Nanobody substitutions against a Morganella morganii helix-turn-helix transcriptional regulator

Target: MSLNQSDRMSLNKSAGALIRDLRKKKKISGEVLAGFVGVTQQQISRYERGETELTLGKLQEIAGFLGLSFWQFTDLLYSYHIKYINKK

Starting nanobody, numbered sequentially like the target: QVQLVESGGGSVQAGGSLRLSCAASGSTSSIKIRGWFRQAPGKEREGVAALYIERDAAYYADSVKGRFTVSLDNAKNTVYLQMNSLKPEDTALYYCAALLSPSLVRVLRGEFDYWGQGTQVTVSA

Computed backbone of the complex, before any changes:
């Protein structure tokens, strides 16, 4: 049964949304970010949509490319996740 | 703590090629990104290319994509800018730069930690 799965929130979706919002705010293209991360543009899009898992090391690396310390990123991630799971 | 020295500038006719070199010395193991910038007379300095050393990943300004290639020789701590199909608009003083953090934000804003003295490139019609 998949009905209850649509109501569940995941940290992956919060992290992806934060990455996308930060990247766009800083005017970094998905292509450029993909090159620095070492993945395809499609894979960046999947990360941003929460369709695949990100390791802690990958998140730290992406945060650095976006001009943030890992701790700054995790603070924002916590706020994003709380807002995301409380939405409705 | 890092010194950068450019070389390879000169004069060439439109359509020609030049290869610039940027040798780094000092605390070079701390460098995360190598960049190339240029400044034409009366204009602001603009980014040309950047190389993220860890993944050999390059960024290029739209005006030079397909014509310029950045590469690194780790053994010599030297980054190159191969410039092909040169245009008069490419005439400028070319600078190499080094950044100690992997920040794309600083790359796009031109906020690098160390700079070379520059080498002149002149492209005649």

All structures and outcomes here come from computation, and none from experiment.

The first variant combines A to Y at position 57 in CDR2 with S to N at position 103 in CDR3, and is predicted to bind better than the start. Alanine rests on the target's F36, while the larger tyrosine also covers G35. Residue 103 only grazes the target's G64, F65 and G67 either way. The extra coverage may help, but the two effects can't be separated. This variant becomes the incumbent.

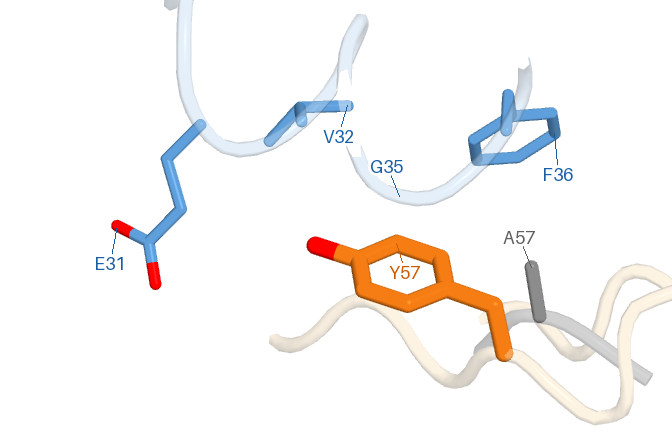
A to Y at position 57 near the target's G35 and F36, with the old side chain gray, the new one orange and target residues blue. The close-ups each come from a single predicted structure, whose polar contacts are dashed; the description keeps to bonds found in a majority of the models.

Y to R at position 52, in CDR2, is predicted to weaken binding sharply. Tyrosine sits against the target's F36 and F65. Arginine reaches both and adds a salt bridge to the target's E61, although the binder's R55 loses its packing against V37. The new charge pair apparently can't make up for removing a ring from between aromatic neighbours.

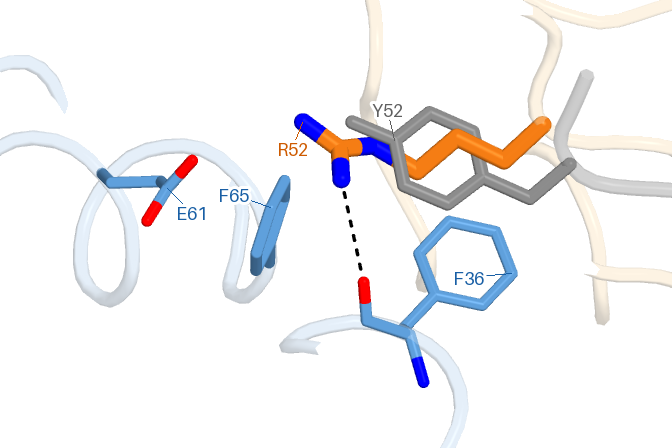
Y to R at position 52, with the target's F36, E61 and F65.

With I to T at position 33 in CDR1 and R to Q at position 55 in CDR2, the design is predicted to bind far worse, and no reliable pose emerges. The binder's I33 only brushes the target's F36. R55 does much more: it lies against the target's V37, hydrogen bonds to that residue's backbone and forms a salt bridge with E61, despite the target's positive K58 nearby. Neutral glutamine can't form that bridge, making it the likelier culprit, though the pairing leaves this open.

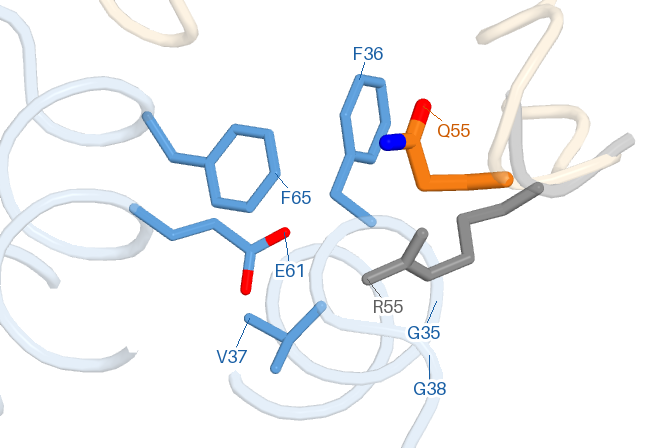
R to Q at position 55, overlaid on the incumbent's pose near the target's V37 and E61.

Y to M at position 52 is predicted to bind much worse. Methionine still meets the target's F36 and F65, so the contacts alone don't explain the drop. Perhaps a flexible chain fits these phenylalanines less snugly than a flat, rigid ring.

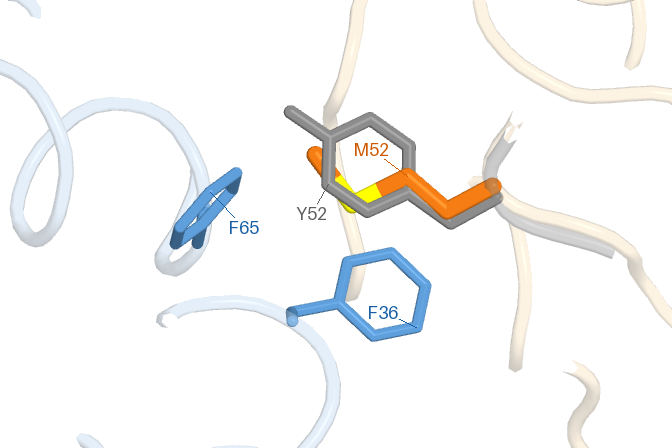
Y to M at position 52, beside the target's F36 and F65.

Changing L to R at position 104, in CDR3, greatly weakens predicted binding and leaves no credible pose. Leucine nestles among the target's I28, V32, L33, F36 and F65, with a backbone-to-backbone hydrogen bond to F65. Burying a charge in such a greasy pocket is probably too costly.

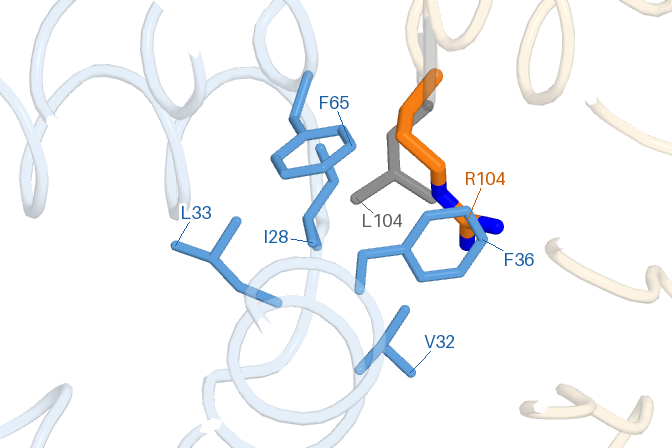
L to R at position 104, overlaid on the incumbent's pose among the target's I28, V32, L33, F36 and F65.

R to F at position 55 is predicted to bind far worse, with no dependable placement on the target. Phenylalanine could in principle pack against the target's V37, but its side chain offers neither a hydrogen bond donor nor a charge for E61. Bulk alone seems insufficient.

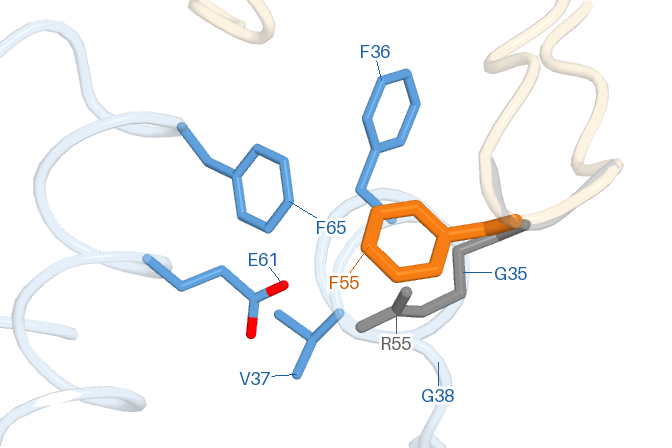
R to F at position 55, overlaid on the incumbent's pose near the target's V37 and E61.

For Y to M at position 57, the prediction is much weaker binding. Methionine keeps the contact with the target's G35 but lets go of F36, which the binder's Y59 now touches. A ring may be better at spanning both residues.

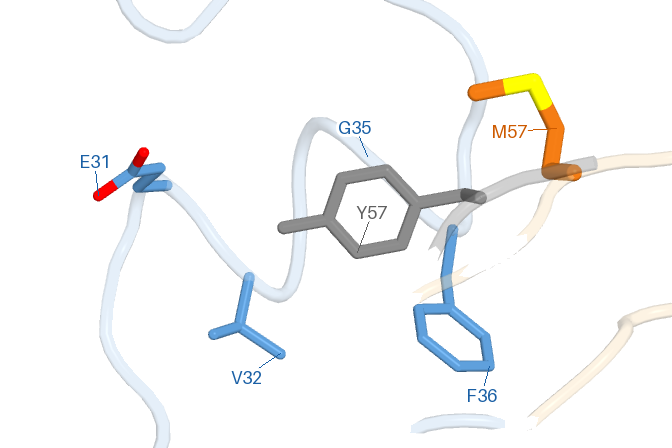
Y to M at position 57, near the target's G35 and F36.

Y to H at position 57 is predicted to strengthen binding. Histidine covers the target's G35 and F36 as tyrosine does, and adds a hydrogen bond to the G35 backbone. Glycine leaves its backbone accessible, so a compact polar ring plausibly suits this spot. Elsewhere, the binder's Y59 picks up the target's F36 and L104 slips off V32. The incumbent now carries H57 and N103.

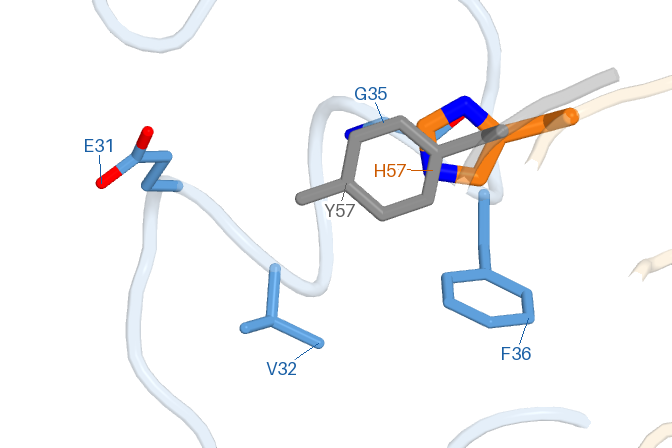
Y to H at position 57, near the target's G35 and F36.

Pairing H to V at position 57 with N to S at position 103 is predicted to weaken binding greatly. Valine retains the target's G35 but loses the hydrogen bond and F36. Serine skims the target as lightly as asparagine, and the binder's L104 regains V32. The visible losses point to position 57, though serine may contribute.

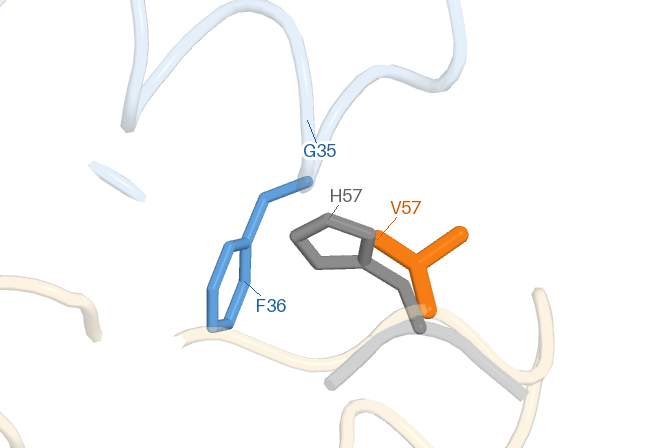
H to V at position 57, beside the target's G35 and F36.

With V to E at position 105, in CDR3, the design is predicted to bind better. Valine merely leans on the target's K26, whereas glutamate keeps that contact and forms a salt bridge with the lysine, the likely source of the gain. The neighbouring loop residues also settle in, the binder's P102 against the target's G64 and N103 against G67. E105 joins H57 and N103 in the incumbent.

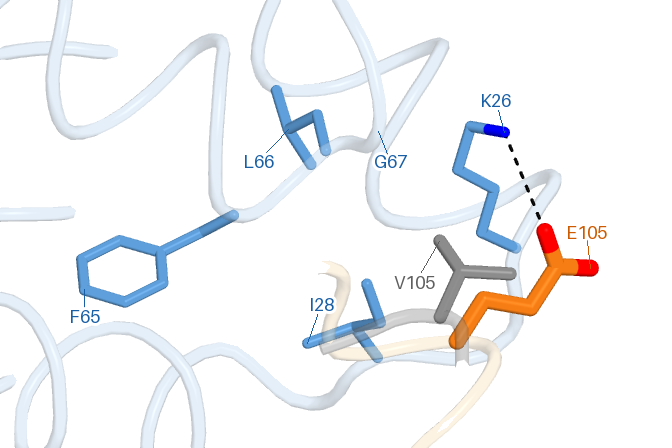
V to E at position 105, with the target's K26 and I28.

P to L at position 102 together with N to R at position 103 is predicted to bind far worse, and yields no trustworthy pose. In the incumbent, proline lies on the target's G64 and F65, and asparagine on G67. Larger side chains may crowd this close approach, or losing proline may loosen CDR3; neither substitution can be blamed alone.

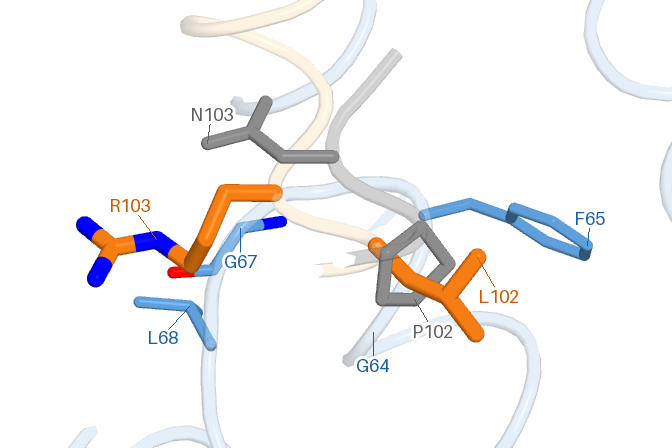
P to L at position 102 and N to R at position 103, overlaid on the incumbent's pose near the target's G64, F65 and G67.

L to K at position 104 is predicted to weaken binding severely, with no convincing pose. Leucine is surrounded by the target's I28, L33, F36 and F65. Lysine has a hydrocarbon stem, but its charged tip presumably suits this pocket no better than arginine's does.

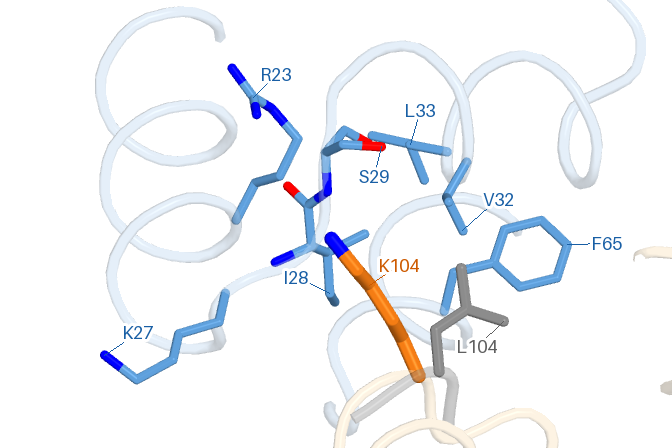
L to K at position 104, overlaid on the incumbent's pose near the target's I28, L33 and F65.

Going from N to G at position 103 makes predicted binding much weaker and the pose uncertain. Asparagine's modest contact with the target's G67 hardly explains so large an effect. Glycine may make the loop too flexible to hold the adjacent L104 in place.

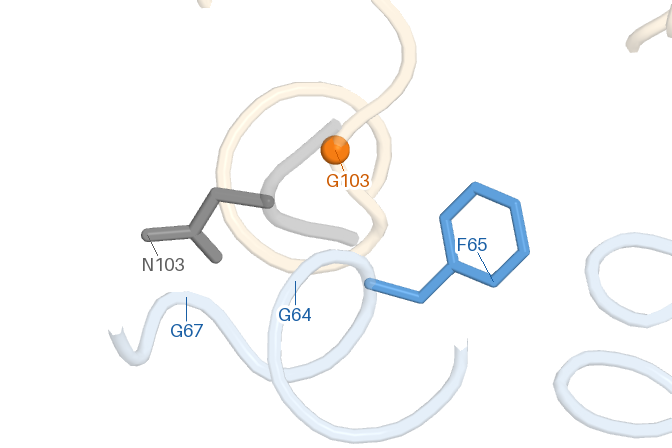
N to G at position 103, with the target's G64, F65 and G67.

A variant with H to Y at position 57 and L to M at position 104 is predicted to bind much worse. Tyrosine keeps the packing but gives up the hydrogen bond to the target's G35. Methionine preserves leucine's contacts, including the backbone hydrogen bond, and also reaches the target's V32. However, the binder's Y59, P102 and N103 lose their packing on F36, G64 and G67, respectively. Tyrosine has already fared worse than histidine, and methionine may unsettle the loop, but their shares are unknown.

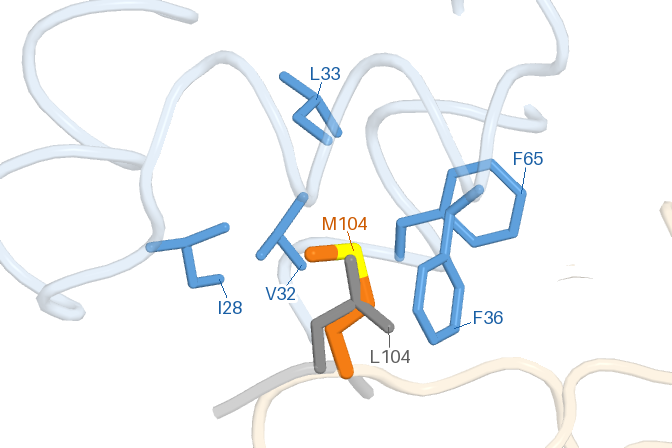
L to M at position 104, among the target's I28, V32, L33, F36 and F65.

P to T at position 102 leaves predicted binding essentially unchanged. Threonine stays on the target's F65 and trades packing against G64 for a hydrogen bond to its backbone. The exchange looks even, suggesting that proline's rigidity is not essential. The incumbent keeps P102.

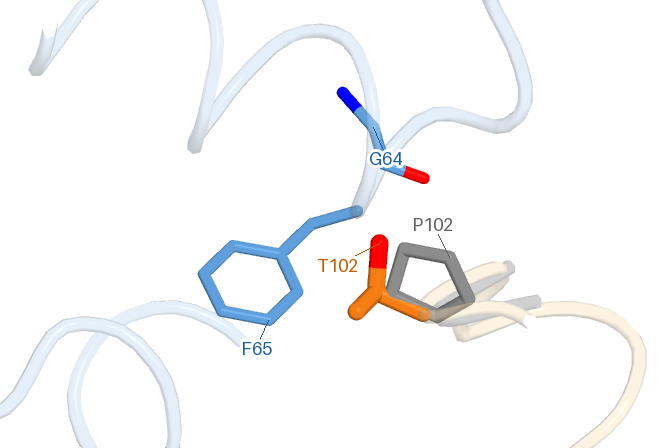
P to T at position 102, beside the target's G64 and F65.

R to E at position 55 is predicted to bind far worse, and no reliable pose is found. Glutamate might seem a match for the target's K58, but it would repel E61 and can't donate a hydrogen bond to the V37 backbone. Arginine's partners evidently matter more than its like-charged neighbour.

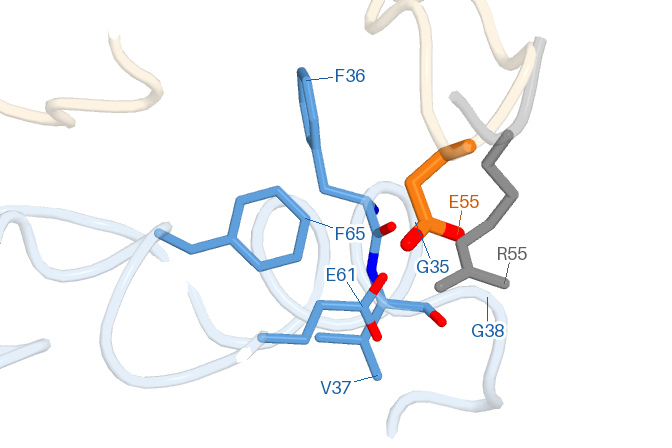
R to E at position 55, overlaid on the incumbent's pose near the target's V37 and E61.

Substituting H to K at position 57 is predicted to weaken binding. Lysine only grazes the target's G35, F36 and G38, losing both the ring's packing and its hydrogen bond. That fits a preference for a ring, though the contacts don't explain why the drop is milder than with methionine.

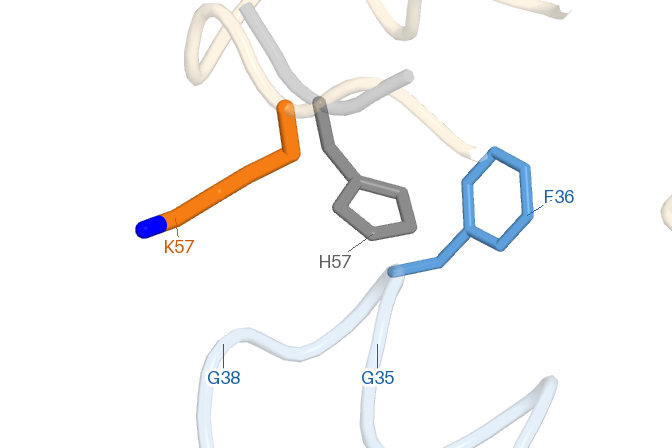
H to K at position 57, with the target's G35, F36 and G38.

With L to G at position 104, predicted binding falls steeply and the pose can't be trusted. Glycine has no side chain to fill the space among the target's I28, L33, F36 and F65. No charge is introduced, so the pocket appears to need filling as well as a nonpolar occupant.

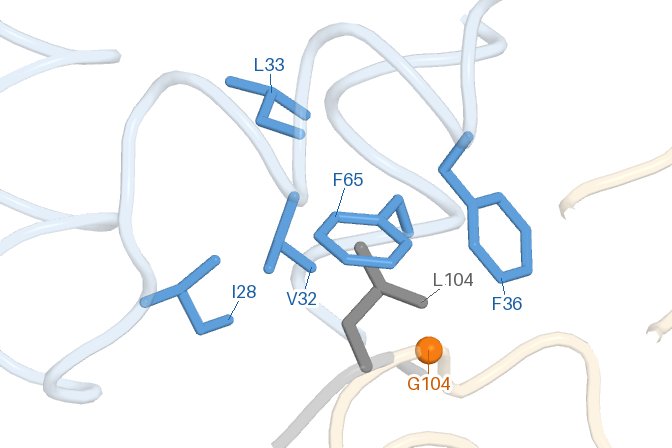
L to G at position 104, overlaid on the incumbent's pose among the target's I28, L33, F36 and F65.

Y to K at position 52 is predicted to bind much worse, without a credible pose. Lysine might reach the target's E61, but it removes the ring that lies against F36 and F65. With arginine and methionine also faring badly, aromatic shape is the likeliest requirement.

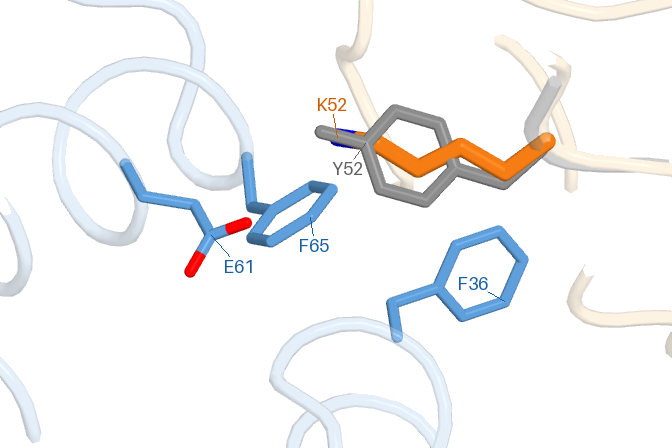
Y to K at position 52, overlaid on the incumbent's pose near the target's F36, E61 and F65.

The best design overall differs from the start by A to H at position 57, S to N at position 103 and V to E at position 105. It is predicted to bind far better than the start, with a confidently modelled interface.

Final nanobody: QVQLVESGGGSVQAGGSLRLSCAASGSTSSIKIRGWFRQAPGKEREGVAALYIERDHAYYADSVKGRFTVSLDNAKNTVYLQMNSLKPEDTALYYCAALLSPNLERVLRGEFDYWGQGTQVTVSA

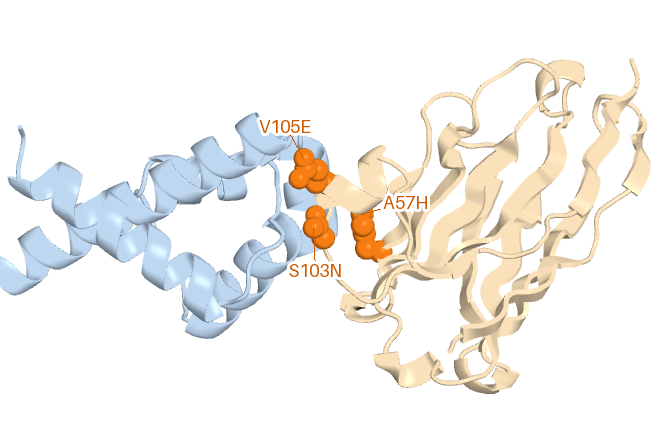
The final complex, with the target pale blue, the binder pale orange and side chains that differ from the start as orange spheres.

For this target, the predictions favor a binder that covers the hydrophobic patch around F36 and F65 and adds polar contacts at its edges. Binder position 104 wants leucine in the pocket lined by I28, L33, F36 and F65, and position 52 wants tyrosine's ring against the two phenylalanines. At the edges, arginine at 55 pairs with the target's E61 and V37 backbone, histidine at 57 combines packing with a hydrogen bond to G35, and glutamate at 105 pairs with K26. Position 102 accepts proline or threonine, and asparagine is the best supported choice at 103.

The predictions argue against a positive charge at 104, glycine at 103 or 104, flexible chains in place of the rings at 52 and 57, and giving up the arginine at 55. A new salt bridge seems to pay off where it preserves the existing packing, as at 105, but not where it costs an aromatic ring, as at 52.